The target is D-dopachrome decarboxylase from sea stars (Asteroidea).

Target sequence: MPFCELNTSVPKAKVDESFVKEFSQLVANIVDGPEKGVTIQVNPDQIIIRAGSMEPSAIAEIHGYNPDYFTDVMREKWVVSLTSFLSEKLGITDHGRIIVSFHHKAPTHVGIFGKLVSQMKPK

Starting antibody Fv, with VH and VL each numbered sequentially: VH: EVQLVQSGAEVKKPGSSVKVSCKASGGTFSKYAISWVRQAPGQGLEWMGVILIFSGLTDYAQKFQGRVTITADESTSTAYMELSSLRSEDTAVYYCARDRDEVPTFGLAYWGQGTLVTVSS VL: NFMLTQPHSVSESPGKTVTISCTRSSGYFTSFFLQWYQQRPGSAPTTVIYRANERPSGVPDRFSGSIDSSSNSASLTISGLKTEDEADYYCQSVNLSHFNLVFGGGTKLTVL

Folding the sequences together gives this model.
């Protein structure tokens, strides 16, 4: 189940309900899975300086425990897809101001439904 | 002024290979994705594969996996598609096409003129 | 993996409006990864719509695109139909998990 956290200096007006829904569907498409397994958190209006500049920036952090989502090939696909989407939707034309990072966690370090993922059987 | 110029038409025998070139001009070659698309006579467009030149990552349609190799030479700004073990049903026009932006949008904004490959005995 | 389904042919009279559908079999259309191409006989395809509803420079505003999320379908609409619009039209999207571009089967537009 991927959890995506987006921190951006872009104003809240640019990250309306339509943006968040499309972001959720994009992530579902990237992982080839149902949208109900996707969690999106968006934090607009953040103070971000990059390379000494306060120009608009975005930092996307991809969290999860499924190793199939974090292979070398998948990480490149995440980066390409998210950079293209965020650049267009947030108006950040300098792609060097969009950072994507990956946080692959062991199933012993994630909990949902009141249980550790390591205690749940895949089905 | 993005321009993609492909190599000329080829006639091949079954069982041989063909290598089609696609020379790009306009923009920084190494930053873009190049796809190869073919069209058999009277048929629709069929995607064959892509190369992300910056990383060298390639992906191929399952139908062509094992027979197609897509490469790029940054020093000549040229992409290549090689198709092996040719059969008569591989007779088609082969297109190269470039993405609109440096980070792929997965839209084919610029197309080469096409290369007719005829496979006959 | 998904398929894009288009009608095989459509026809309409000059000056009228035609709509060409493109239905995605699984997953979700997003506006960002949807293109439409026009191809005349003997020519390479050219883009008439990208990002579901954007027109490249030189494409007339009588070409428009839309997505219907409830039916997981997209549409290319050509109003004020002209004989020069007679061509094959392809929708295209991408399987993001494999970077696999997916074309619809194509629609032959005849202007009678």
């Amino acid at each position: 189940m991927p959890f995506c956290e987006l921190n951006t200096s872009v104003p809240k007006a640019k990250v309306d309900e339509s943006f968040v829904k499309e972001f959720s569907q994009l992530v579902a498409n990237i992982v080839d899975g149902p949208e109900k397994g996707v969690t999106i958190q968006v934090n607009p209006d953040q103070i971000i300086i990059r390379a000494g500049s306060m120009e608009p920036s975005a930092i996307a952090e991809i969290h999860g425990y499924n190793p199939d989502y974090f292979t070398d090939v998948m990480r490149e696909k995440w980066v390409v897809s998210l950079t293209s989407f965020l650049s267009e939707k947030l108006g950040i034309t300098d792609h060097g101001r969009i950072i994507v990072s990956f946080h692959h966690k062991a199933p012993t370090h994630v909990g949902i439904f009141g249980k550790l993922v390591s205690q749940m059987k895949p089905k | 002024e993005v321009q993609l110029v492909q190599s000329g038409a080829e006639v091949k025998k079954p069982g041989s290979s063909v290598k089609v070139s696609c020379k790009a001009s306009g923009g920084t070659f190494s930053k873009y994705a190049i796809s190869w698309v073919r069209q058999a006579p009277g048929q629709g467009l069929e995607w064959m594969g892509v190369i992300l030149i910056f990383s060298g990552l390639t992906d191929y349609a399952q139908k062509f996996q094992g027979r197609v190799t897509i490469t790029a030479d940054e020093s000549t700004s040229t992409a290549y598609m090689e198709l092996s073990s040719l059969r008569s049903e591989d007779t088609a026009v082969y297109y190269c096409a470039r993405d609109r932006d440096e980070v792929p949008t997965f839209g084919l904004a610029y197309w080469g003129q096409g290369t007719l490959v005829t496979v006959s005995s | 993996n998904f398929m894009l389904t288009q009608p095989h042919s459509v026809s309409e009279s000059p000056g009228k409006t035609v709509t060409i559908s493109c239905t995605r079999s699984s997953g979700y259309f997003t506006s960002f990864f949807l293109q439409w191409y026009q191809q005349r006989p003997g020519s390479a395809p050219t883009t008439v719509i990208y990002r579901a509803n954007e027109r490249p420079s030189g494409v007339p505003d009588r070409f428009s695109g839309s997505i219907d999320s409830s039916s997981n379908s997209a549409s290319l609409t050509i109003s004020g139909l002209k004989t020069e619009d007679e061509a094959d039209y392809y929708c295209q999207s991408v399987n993001l998990s494999h970077f696999n571009l997916v074309f619809g089967g194509g629609t032959k537009l005849t202007v009678l």

The structures and outcomes below all come from computer predictions, with no laboratory measurement behind them.

The first variant carries VL S97K, in CDR-L3, and predicted binding is improved. The serine touches the target only through a backbone hydrogen bond to target K77. Lysine keeps that bond and also reaches target D32, in a loop. The longer side chain probably helps by spanning the gap, and its positive charge suits an acidic neighbour, although no salt bridge is modelled. The edit is carried forward.

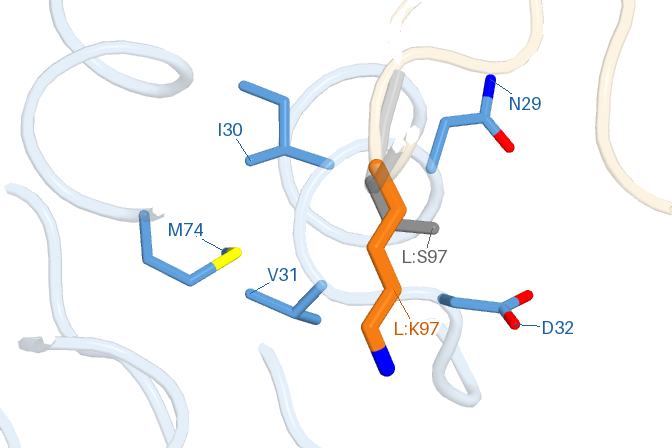
VL S97K is shown near target D32 and M74, with the old side chain in gray, the new one in orange and target residues in blue. Throughout, dashed lines are the polar contacts of just the one model drawn; the discussion ignores those that don't recur across predictions.

In the same loop, VL F99Y is predicted to be very harmful. The phenylalanine lies against target K77 and V80, along a helix. Tyrosine adds only a hydroxyl, but a polar group can be costly on a nonpolar surface if it finds no partner. That explanation is tentative, because the variant cannot be placed reliably on the target and its contacts are unknown. VL F99 stays.

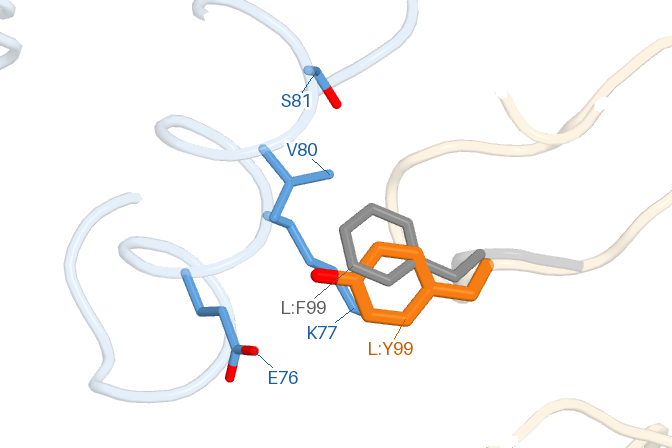
VL F99Y is shown with target E76, K77, V80 and S81.

With VH V103H, in CDR-H3, predicted affinity decreases. The valine nestles among target V80, T83 and H95. Histidine forms a hydrogen bond to target H95 and touches target S84, but leaves V80 and T83, while VL F32 loses contact with target F85. The new bond apparently does not repay the loss of close nonpolar packing, and the valine is kept.

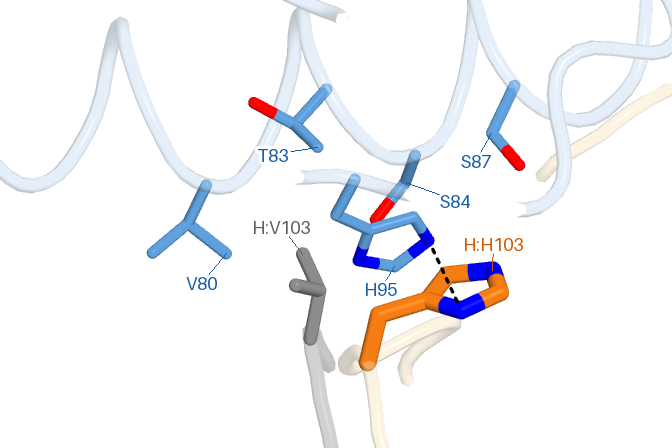
VH V103H is shown among target V80, T83, S84 and H95.

The variant with VL T30I, in CDR-L1, outperforms the best design so far in silico. Threonine contacts target E22 and Q25. Isoleucine holds on to both and extends to target L26 and F85, and elsewhere VH L57 picks up target K77. Both side chains branch close to the backbone, but isoleucine is longer and has no hydroxyl, which probably suits the hydrophobic patch it now reaches. This edit joins VL S97K.

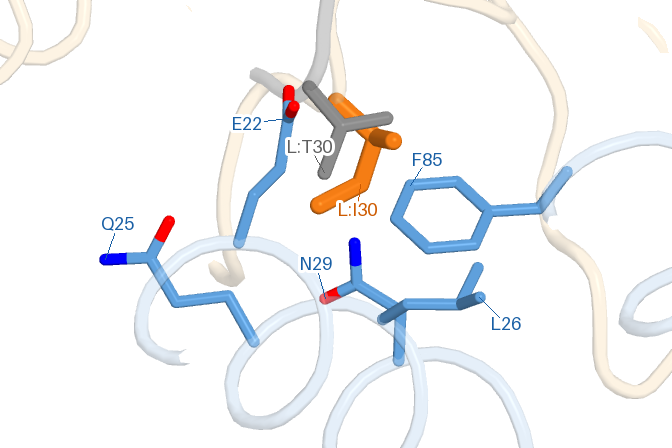
VL T30I is shown beside target E22, Q25, L26 and F85.

Back in CDR-L3, VL K97A is predicted to be harmful. Alanine preserves the backbone hydrogen bond to target K77 but no longer reaches target D32, and VH L57 shifts from target K77 to V73. Serine and alanine both make the backbone bond and both trail lysine, which suggests that the side-chain contact with target D32 is what sets lysine apart. VL K97 is retained.

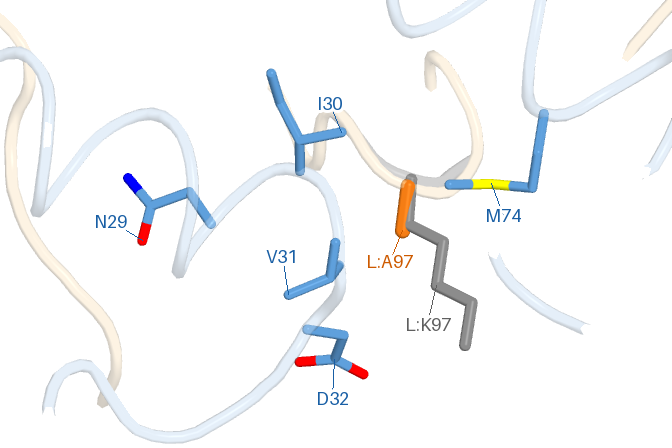
VL K97A is shown near target V31, D32 and M74.

VL F99Y is tried again, now with VL I30 present, and predicted binding is sharply reduced. Tyrosine rests on target K77 and V80 just as phenylalanine does, so its own contacts do not explain the drop. The differences lie elsewhere: VH V103 trades target V80 for S84, VH L57 leaves target K77, and VL L96 leaves target N29. Making room for the hydroxyl may disturb the wider fit. With the same outcome in both backgrounds, phenylalanine remains.

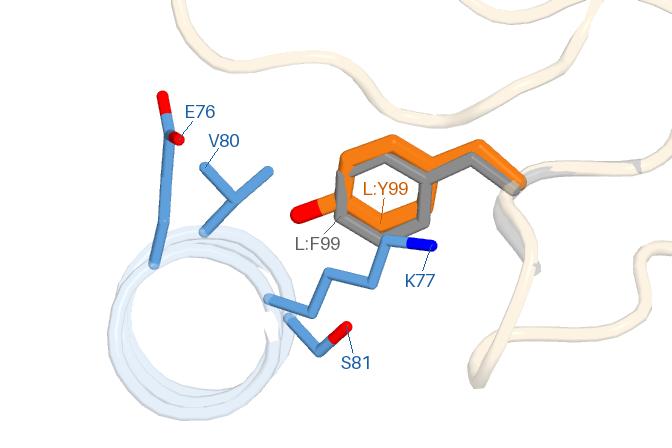
VL F99Y is shown next to target K77, V80 and S81.

When VL I30F is introduced in CDR-L1, the modelled interface deteriorates. The ring still touches target E22, L26 and F85 but gives up Q25. Next door, VL S31 loses its backbone hydrogen bond to target E22 and its hydrogen bond to target K89. VL L96 also parts from target S81, though VL K97 gains target M74. The patch seems to favor a hydrophobic side chain of moderate size, with threonine falling short and phenylalanine displacing its neighbour. Isoleucine is kept.

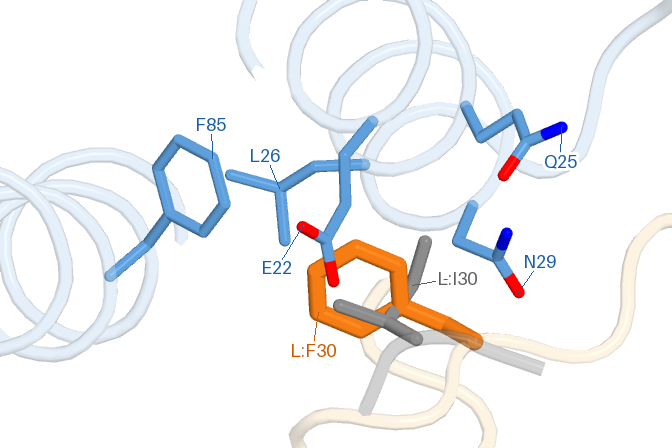
VL I30F is shown with target E22, Q25, L26 and F85.

The CDR-H3 edit VH P104E brings a large decrease in predicted affinity. Proline sits against target V80, and its backbone forms a hydrogen bond to target S84. Glutamate does neither and only grazes S84. The adjacent VH V103 comes away from target V80 and T83, and VH L57 from target K77. A charged group is probably unwelcome beside the nonpolar target V80, and removing the proline ring may also loosen the loop. The edit is dropped.

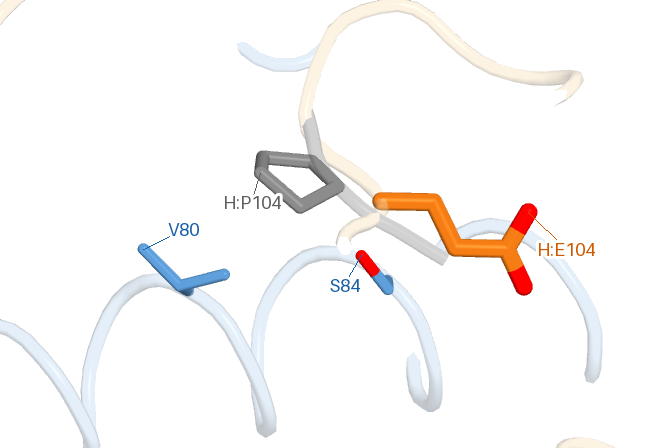
VH P104E is shown beside target V80 and S84.

VL R51Y, in CDR-L2, leaves predicted binding essentially unchanged. Arginine lies along target E88 and forms a salt bridge with it, whereas tyrosine keeps only the packing. VL E54 is also no longer close to target E88, so relief of that repulsion may offset the lost salt bridge. Contacts from VH L57 to target K77 and from VL L96 to target N29 disappear without evident net cost. With nothing gained, arginine stays.

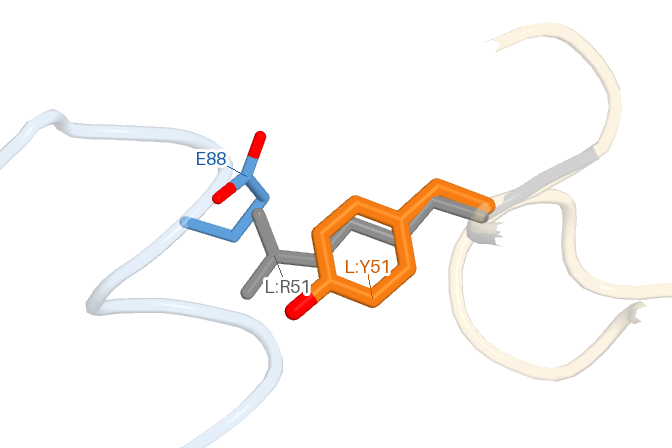
VL R51Y is shown next to target E88.

In CDR-L3, VL H98Q is predicted to be harmless, though it brings no benefit. Histidine and glutamine each just brush target K77. Elsewhere, VL K97 gains target M74 and VH L57 loses target K77. A position this peripheral probably has little reason to prefer one of these polar side chains, and the best design so far keeps its histidine.

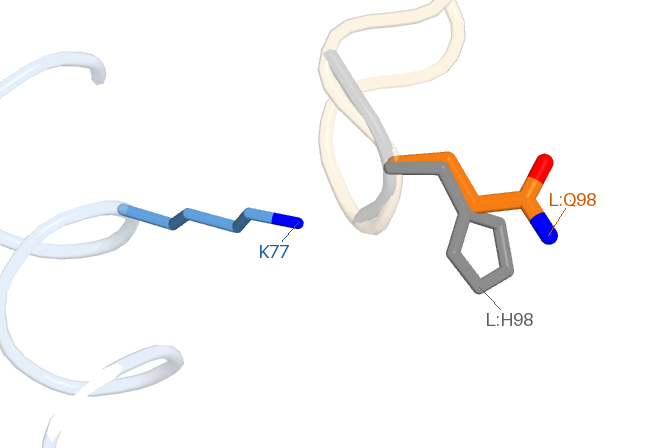
VL H98Q is shown near target K77.

The variant carrying VH P104F, in CDR-H3, underperforms in silico. Phenylalanine preserves both the contact with target V80 and the backbone hydrogen bond to target S84. However, VH V103 loses its hold on target V80, and new contacts from VL Y28 to target A28 and from VL K97 to target M74 do not appear to compensate. The setback is smaller than with glutamate, suggesting that nonpolar character helps here and that the compact, rigid shape of proline adds something more. VH P104 is retained.

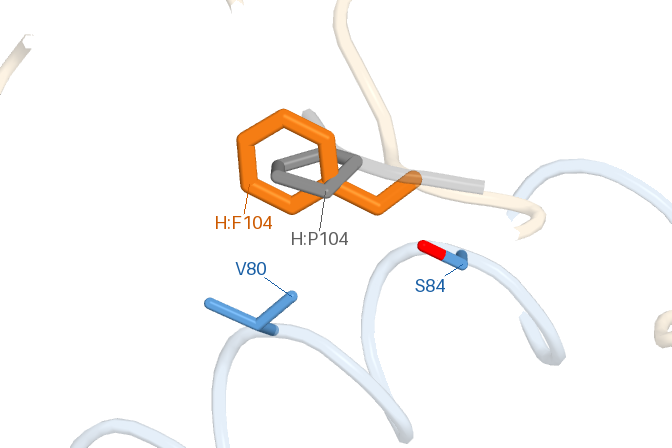
VH P104F is shown with target V80 and S84.

With VL F32V, in CDR-L1, predicted affinity increases greatly. In the best design so far, phenylalanine touches target S84 and E88. Valine keeps both and also contacts target F85, while VH V103 gains a backbone hydrogen bond to target S84. The smaller side chain may let both antibody chains settle more snugly against this helix. Contact with target F85 is unlikely to be the whole explanation, since phenylalanine also makes it in the starting design. The edit is carried forward with VL S97K and T30I.

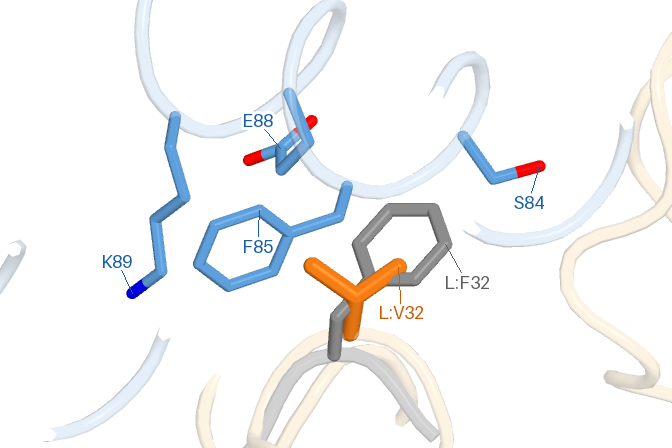
VL F32V is shown among target S84, F85, E88 and K89.

VH S55N, in CDR-H2, makes little difference to predicted binding. Serine forms a hydrogen bond to target E76, while asparagine makes only a glancing contact with it. Across the interface, VL E54 is no longer close to the like-charged target E88. Either the hydrogen bond is worth little, as is common where water can replace it, or the two changes cancel. The serine stays.

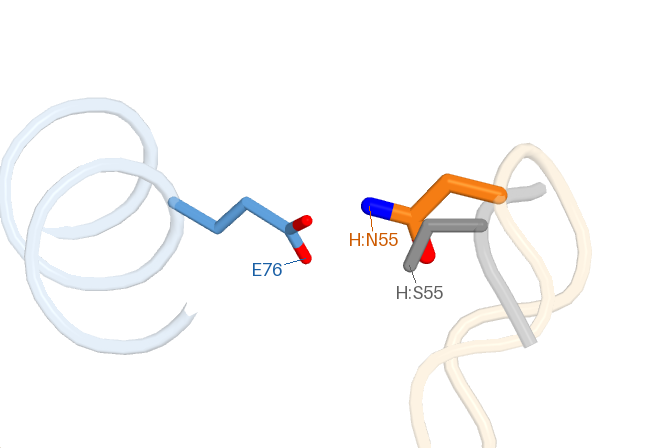
VH S55N is shown beside target E76.

After the edit VL L96Y, in CDR-L3, the modelled interface deteriorates severely. Leucine fits against target I30 and S81. Tyrosine keeps these contacts and adds target L26, while VL F33 gains target F85 and VL V32 loses target S84. The contacts alone do not account for so large a decline. One possibility is that a bulky ring with a polar tip fits poorly between the two target helices, however much it touches. Leucine is kept.

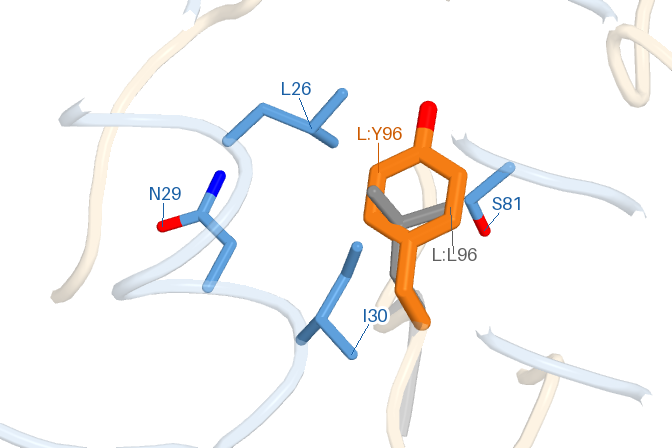
VL L96Y is shown with target L26, N29, I30 and S81.

The best design overall combines VL T30I, F32V and S97K with an unchanged VH. It far outperforms the starting design in silico, and its interface is predicted with confidence.

Final sequence: VH: EVQLVQSGAEVKKPGSSVKVSCKASGGTFSKYAISWVRQAPGQGLEWMGVILIFSGLTDYAQKFQGRVTITADESTSTAYMELSSLRSEDTAVYYCARDRDEVPTFGLAYWGQGTLVTVSS VL: NFMLTQPHSVSESPGKTVTISCTRSSGYFISVFLQWYQQRPGSAPTTVIYRANERPSGVPDRFSGSIDSSSNSASLTISGLKTEDEADYYCQSVNLKHFNLVFGGGTKLTVL

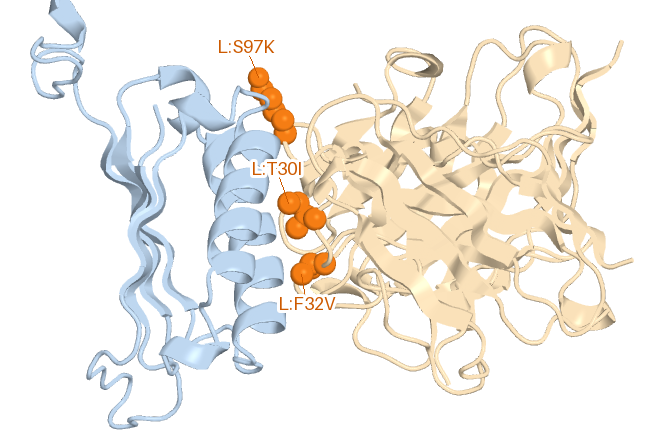
The whole final complex is shown with the target in pale blue, the binder in pale orange and the side chains from VL T30I, F32V and S97K as orange spheres.

Against this target, the predictions favor closely fitting nonpolar side chains along two helical stretches, one bearing target L26 and I30 and the other target V80, S84 and F85. In VL, that means isoleucine at 30 to reach target L26 and F85, a small valine at 32 against target S84, F85 and E88, leucine at 96 against target I30 and S81, and phenylalanine at 99 over target K77 and V80. In VH, the compact V103 and P104 join F106 around target V80, and their backbones form hydrogen bonds to target S84.

Around this core, the predictions favor a long, positive lysine at VL 97, within reach of target D32. The modelled interface also retains hydrogen bonds from VL S31 to target E22 and K89 and from VL Y28 to target N29 and E35, plus a salt bridge from VH D59 to target K77, although no variant edits those positions. VH 55, VL 51 and VL 98 each tolerate the replacement tried. The changes to avoid are aromatic rings in place of the compact residues at VL 30, 32 and 96 or VH 103 and 104, a hydroxyl on the ring at VL 99, an acidic side chain at VH 104, and a short one at VL 97.